User: The target is 30S ribosomal protein S6 from Kallipyga: MNQYEMVVILRADVEEEDRKKVLNRLIDAIDETGKVLDLDEWGNRKLAYPIDFKKDGYYVVLTYEAEPETVQEVERRARILDNILRYLTVKKEA

The starting design is a 94-residue minibinder: GLEEQVEYEDLSPEEKKEFEKAQGELAERALKKGKPTLLIQLAILEPPYAKLIFRFFYKILKKRLSKKQLEKFKREARKFKDKIPGLEEILEEN

Computed backbone of the complex, before any changes:
């Protein structure tokens, strides 16, 4: 298994309960054959884009171990969840 | 053209202040977690601002990281040269 680090930015106007459901959709995919190592919720922060710095996003850093197929499923889920604005996964070097 | 970059000089005085505050808080959080390479992802997630944000983060990291940590950061950043305009010029700045 490889180690991955995923930055996820969610809509800031989502209730905490709905935010948990979204994050659990990603975590459930990981937990099938991998392992969540850390879930770090940074909270609401201003986005640089759009230009005026007046919109917020809810920042989360999800660190996990998984097979490459699991990463594809996690990103597929992130792509279709309406409350996720942006995400980027990087593979960590050992 | 596609993904034209916002330059620091394009920002108003108020926008510069908000930019530095917002990005400085992200940099501080990543450094407190011992994860400076997260700043690469954070810059890339804002494509029209990728160069501007990355340059700002790099100035902070040059002051805060050991030489060994900074060389590791530079190696990781080079993996994303196609997403960070002007990367090599920034990495060579003193």
């Amino acid at each position: 298994m490889n180690q991955y680090e995923m930055v996820v930015i969610l809509r800031a106007d989502v209730e905490e309960e709905d935010r948990k459901k979204v994050l659990n959709r990603l975590i459930d995919a990981i937990d099938e054959t991998g392992k969540v190592l850390d879930l770090d919720e940074w909270g609401n922060r201003k986005l640089a884009y759009p230009i005026d710095f007046k919109k917020d996003g809810y920042y989360v850093v999800l660190t996990y171990e998984a097979e490459p197929e699991t990463v594809q499923e996690v990103e597929r889920r992130a792509r279709i969840l309406d409350n996720i604005l942006r995400y980027l996964t990087v593979k960590k070097e050992a | 053209g596609l993904e034209e970059q916002v330059e620091y000089e394009d920002l108003s005085p108020e926008e510069k202040k908000e930019f530095e505050k917002a990005q400085g808080e992200l940099a501080e959080r990543a450094l407190k977690k011992g994860k400076p390479t997260l700043l690469i992802q954070l810059a890339i997630l804002e494509p029209p601002y990728a160069k501007l944000i990355f340059r700002f983060f790099y100035k902070i990291l040059k002051k805060r990281l050991s030489k060994k940590q900074l060389e590791k950061f530079k190696r990781e950043a080079r993996k994303f040269k196609d997403k960070i305009p002007g990367l090599e010029e920034i990495l060579e700045e003193n």

How does it sit?

Advisor: Its first two helices lie against the target's strands, and the loop after helix 2 meets the target's loop around A48 and Y49. All structures and outcomes here are computed, not measured.

User: The first step is E to D at position 46, in that binder loop. Does it improve binding?

Advisor: No, predicted binding is about the same, so E46 stays. Glutamate hydrogen-bonds to the backbone of target A48 and Y49; the shorter aspartate instead forms a salt bridge with target R86, apparently an even trade.

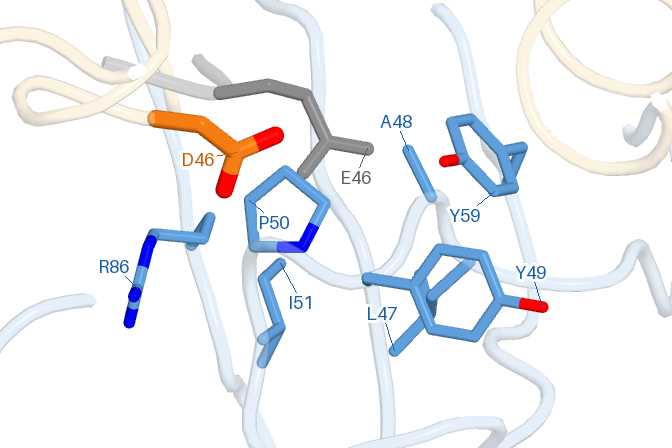
E to D at position 46 near target A48, Y49 and R86, with the old side chain gray, the new one orange and target residues blue. The close-ups each come from a single predicted structure, whose polar contacts are dashed; only those that persist from model to model count as bonds in the text.

User: Sort T to E at position 37, in helix 2: stronger, weaker or unchanged?

Advisor: Stronger, by prediction, and it enters the working design. Threonine has no steady contact, and glutamate sits near the like-charged target E5, which cannot explain the gain. The benefit may lie elsewhere: binder L11, E15 and Y49 now meet target P50, although contacts with target Y49 are lost.

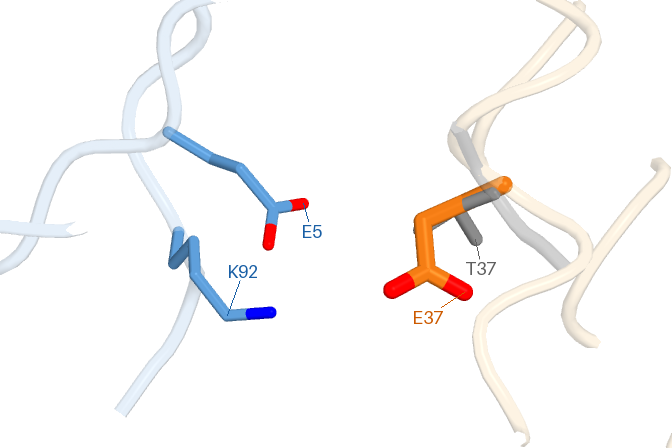
T to E at position 37, with target E5 and K92.

User: Does Q to K at position 41, in helix 2, compromise binding?

Advisor: Yes, predicted binding falls sharply. Lysine still rests against target V7, L88 and V90, but swaps glutamine's hydrogen bonds to the backbone of target E5 and L88 for a salt bridge with E5. Charge may be costly on this nonpolar patch.

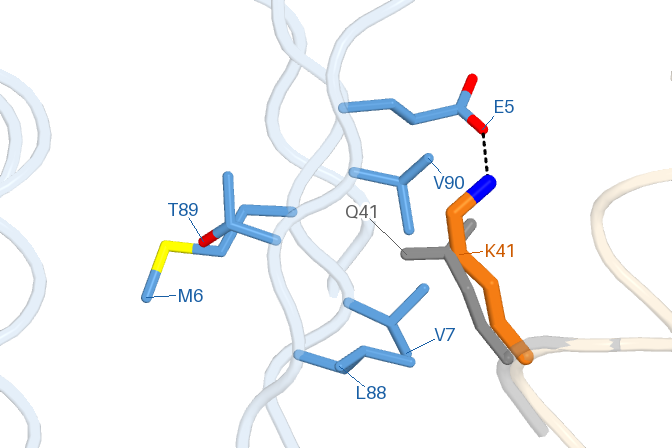
Q to K at position 41, with target E5, V7, L88 and V90.

User: What is the impact of L to N at position 45, in helix 2?

Advisor: Modelled binding strength decreases greatly. Leucine covers target V7, R86, Y87 and L88, while the polar asparagine keeps only a backbone hydrogen bond to R86. Losing that hydrophobic cover is the likely cause; the binder also leaves target P50.

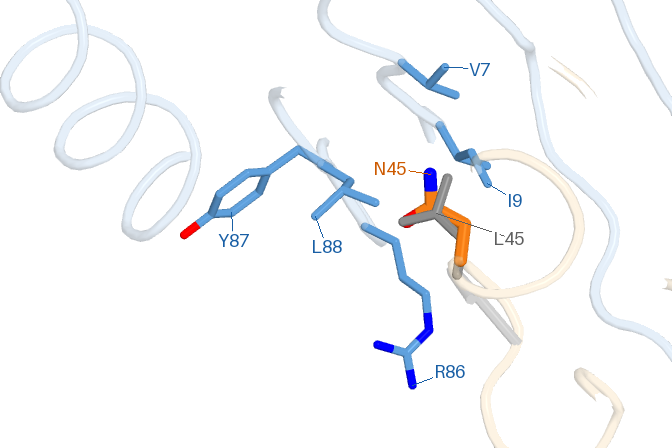
L to N at position 45, with target V7, R86, Y87 and L88.

User: Is A to M at position 30, in helix 1, worse than the working design?

Advisor: Yes, it is predicted to be far worse. Alanine only grazes target W42, whereas methionine presses against it. Binder L26 shifts from target Y59 to R45, and L11 and E15 leave target P50, suggesting that the bulk displaces helix 1.

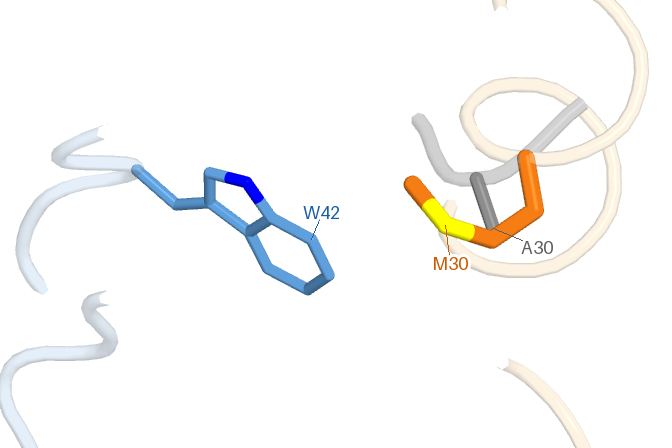
A to M at position 30, with target W42.

User: Which way does binding move with L to I at position 38, in helix 2?

Advisor: Downward, in the prediction. Both residues touch target E5, W42 and V61, so local contacts don't explain it. Isoleucine branches nearer the backbone, which may suit the helix less.

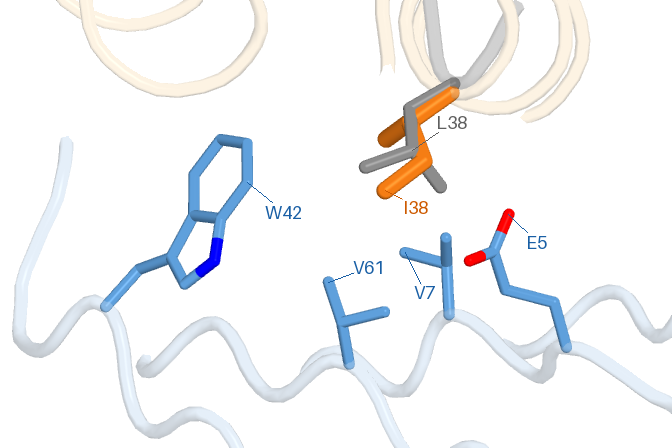
L to I at position 38, with target E5, W42 and V61.

User: Is Q to E at position 41 an improvement?

Advisor: No, a predicted regression. The nonpolar contacts survive, but the hydrogen bonds to the target's backbone go, and a negative charge lands near target E5. As with lysine, charge seems unwelcome here.

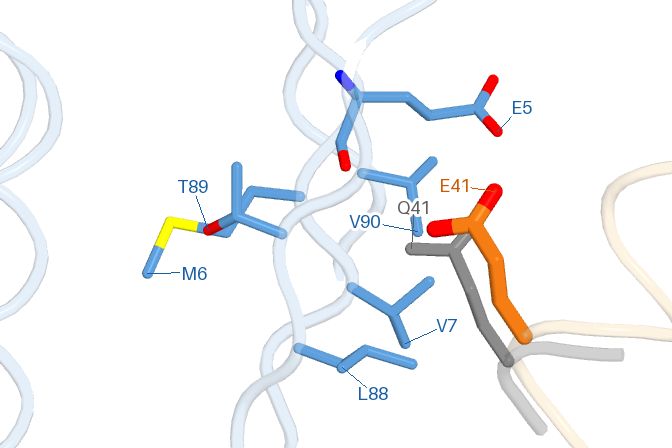
Q to E at position 41, with target E5, V7, L88 and V90.

User: Stronger, weaker or unchanged: K to R at position 35, in the loop before helix 2?

Advisor: Weaker, as computed. Arginine keeps the salt bridge with target E5 and adds a hydrogen bond to target T63, while binder L11 loses target P50. These contacts give no clear reason for the decline.

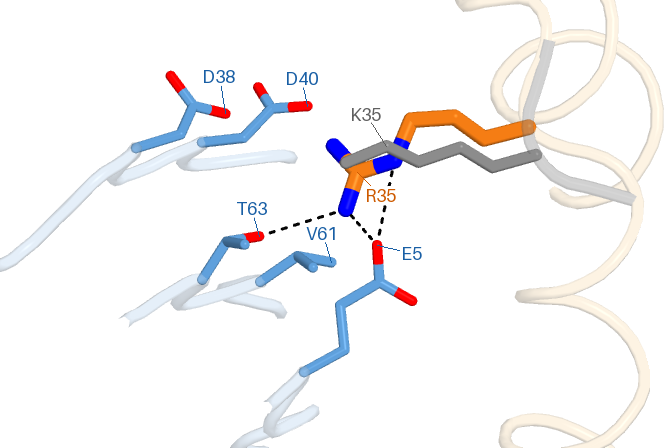
K to R at position 35, with target E5 and T63.

User: Does A to L at position 30 compromise binding?

Advisor: Yes, the expected loss is large. Like methionine, leucine makes fuller contact with target W42, while helix 1 loses contacts with target Y59 and P50. A large side chain again seems to act as a wedge.

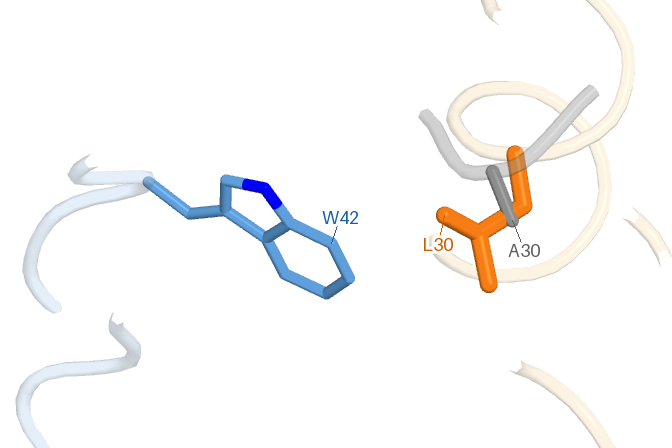
A to L at position 30, with target W42.

User: How does Q to S at position 41 affect binding strength?

Advisor: It is essentially unaffected in the model, so Q41 stays. Serine loses the hydrogen bonds to the target's backbone and scarcely reaches target V7, L88 and V90. Those interactions appear dispensable when the replacement is neutral.

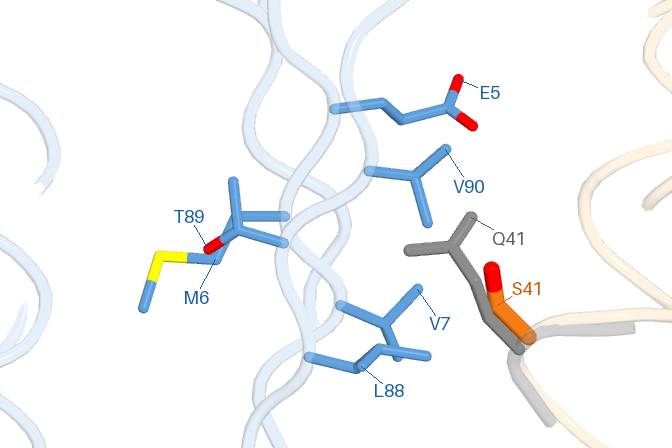
Q to S at position 41, with target V7, L88 and V90.

User: Is A to P at position 30 worse at binding?

Advisor: No, it is predicted to be better, and joins E37 in the working design. Proline settles against target W42, and binder L26 gains target R45 without giving up Y59, though binder L38 loses target W42 and V61. The compact ring plausibly fills the space without the wedging of longer side chains.

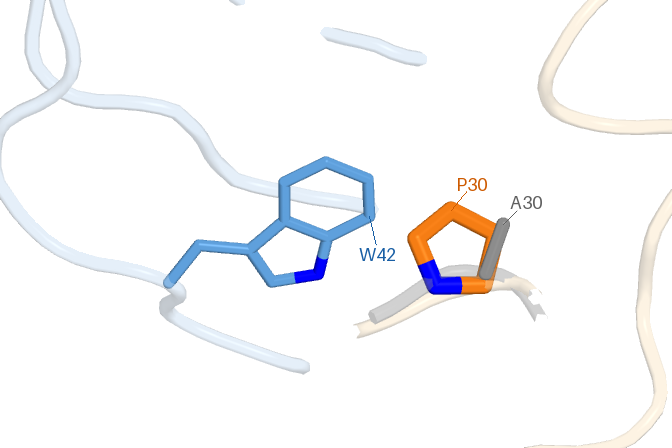
A to P at position 30, with target W42.

User: Where does binding go with L to M at position 26, in helix 1?

Advisor: Predicted binding stays about flat, and L26 remains. Both side chains lie against target W42, R45 and Y59, so a flexible hydrophobic residue of similar size seems to serve equally well.

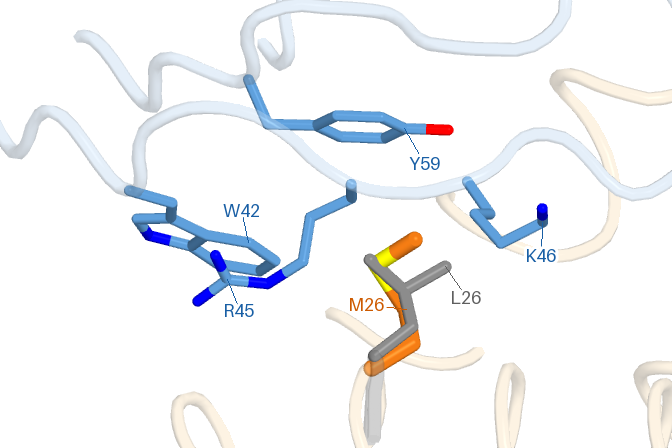
L to M at position 26, with target W42, R45 and Y59.

User: Does E to G at position 15, in helix 1, improve binding?

Advisor: No, computed binding weakens. Glutamate leans on target F53, while glycine has no lasting contact. Glycine may also loosen the helix.

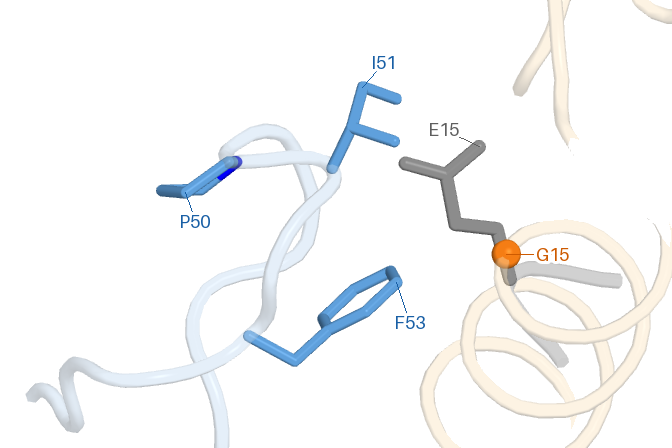
E to G at position 15, with target P50, I51 and F53.

User: How would you sort L to K at position 38: stronger, weaker or unchanged?

Advisor: Much weaker, by prediction. Leucine's packing against target E5 becomes a salt bridge, and binder E37 no longer sits near that like charge. Both look helpful, but perhaps cannot repay the cost of partly burying lysine.

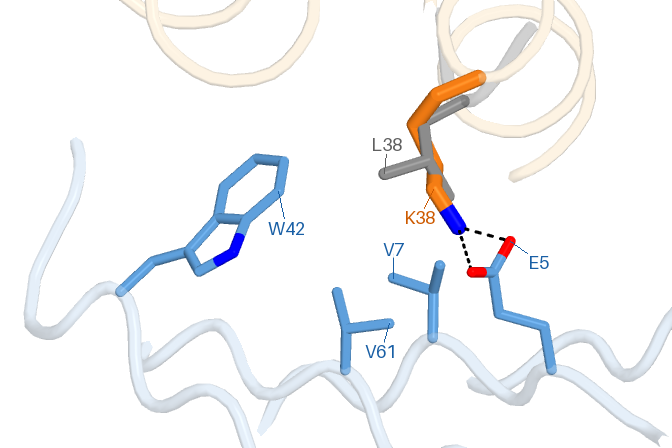
L to K at position 38, with target E5, V7, W42 and V61.

User: Does Q to V at position 41 compromise binding?

Advisor: No, it roughly matches the working design in the model, and is not carried forward. Valine keeps the contacts with target V7, L88 and V90 without glutamine's hydrogen bonds, again suggesting that neutrality matters most.

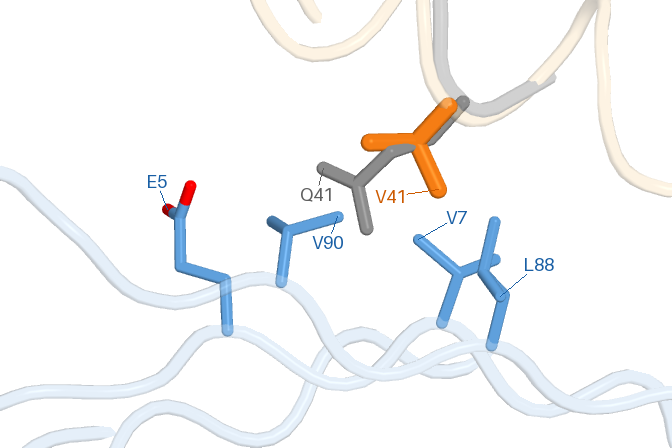
Q to V at position 41, with target V7, L88 and V90.

User: What does the mutation P to G at position 30 do to binding strength?

Advisor: Predicted strength drops steeply. Glycine hardly reaches target W42, where proline sits snugly. Binder L38 regains W42 and binder E25 pairs with target R45, but these apparently cannot replace the ring's contact or rigidity.

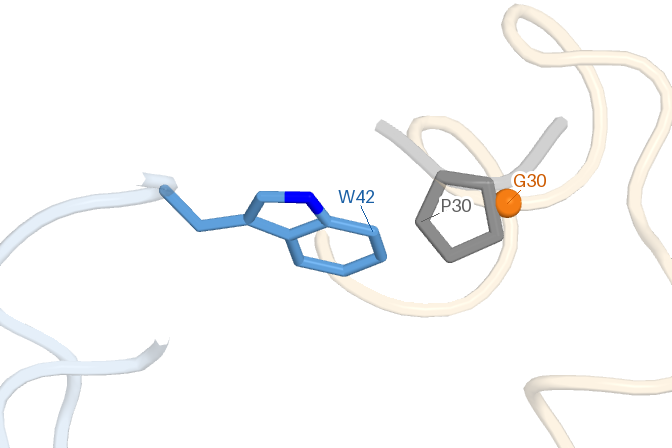
P to G at position 30, with target W42.

User: Is E to Q at position 46 worse than the working design?

Advisor: No, its computed binding is better, so it is kept. In the design entering this step, glutamate bridges to target R86 and hydrogen-bonds to target Y49. Glutamine gives up both bonds, stays against Y49 and hydrogen-bonds to the backbone of target A48. A neutral amide, able to donate hydrogen bonds, may suit this loop better.

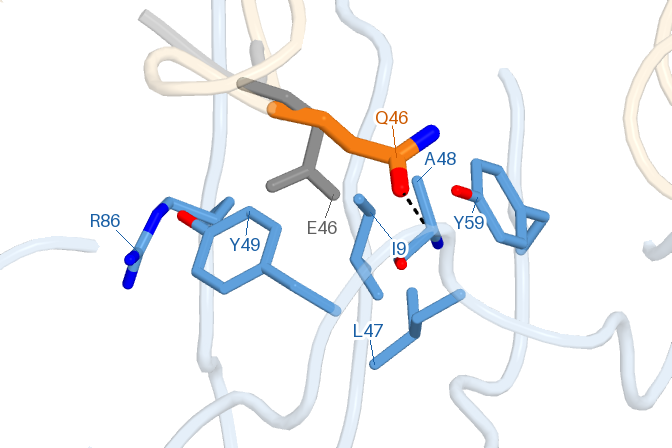
E to Q at position 46, with target A48, Y49 and R86.

User: Which direction does binding take with L to F at position 45?

Advisor: Far downward, as modelled. Phenylalanine touches the same target residues, V7, I9, R86, Y87 and L88, and adds a backbone hydrogen bond to R86. However, binder Q46 and Y49 lose target A48, and binder L38 loses target E5. The ring may be too large to let its neighbors settle.

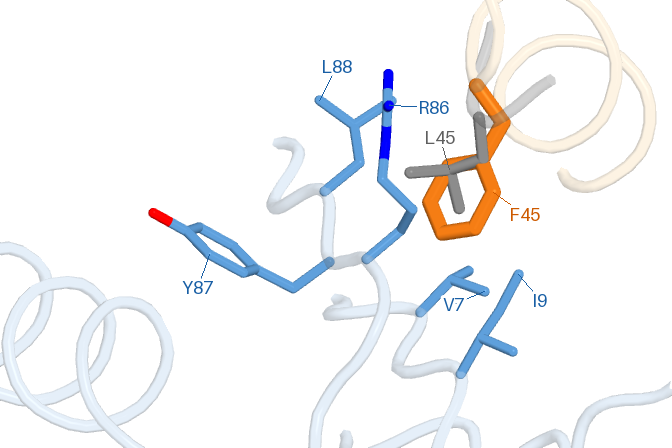
L to F at position 45, with target V7, I9, R86, Y87 and L88.

User: Which design is best overall, and what does this target want?

Advisor: The best carries T to E at position 37, A to P at position 30 and E to Q at position 46. It is predicted to bind far better than the start, with a confidently modelled interface.

Its sequence is: GLEEQVEYEDLSPEEKKEFEKAQGELAERPLKKGKPELLIQLAILQPPYAKLIFRFFYKILKKRLSKKQLEKFKREARKFKDKIPGLEEILEEN

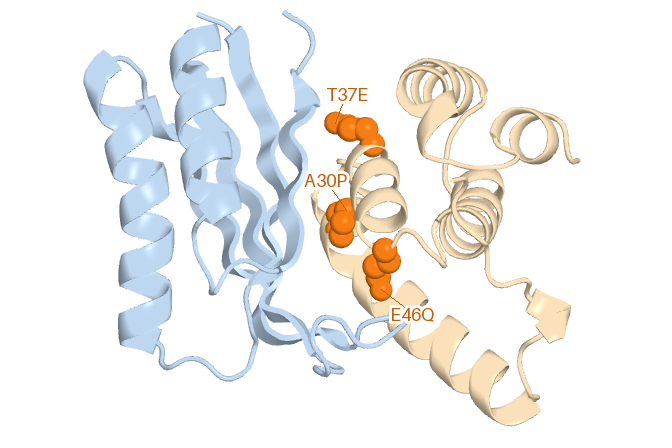
The final complex, with the target pale blue, the binder pale orange and side chains that differ from the start as orange spheres.

The predictions favor closely fitted hydrophobic residues on the target's strands: leucine at binder position 45 over target V7, I9 and L88, leucine at 38, leucine or methionine at 26, and compact proline at 30 against target W42. Binder L42, I44 and F80 add packing, and R29 and K33 pair with target D40, though none of these is varied.

They also favor a neutral residue at binder position 41, glutamine at 46, lysine at 35 beside target E5, and glutamate at 37, whose benefit may be indirect. They disfavor charge at 41, lysine or isoleucine at 38, arginine at 35, bulky residues at 30, asparagine or phenylalanine at 45, and glycine at 15 or 30. On this surface, fit appears to count for more than an added salt bridge.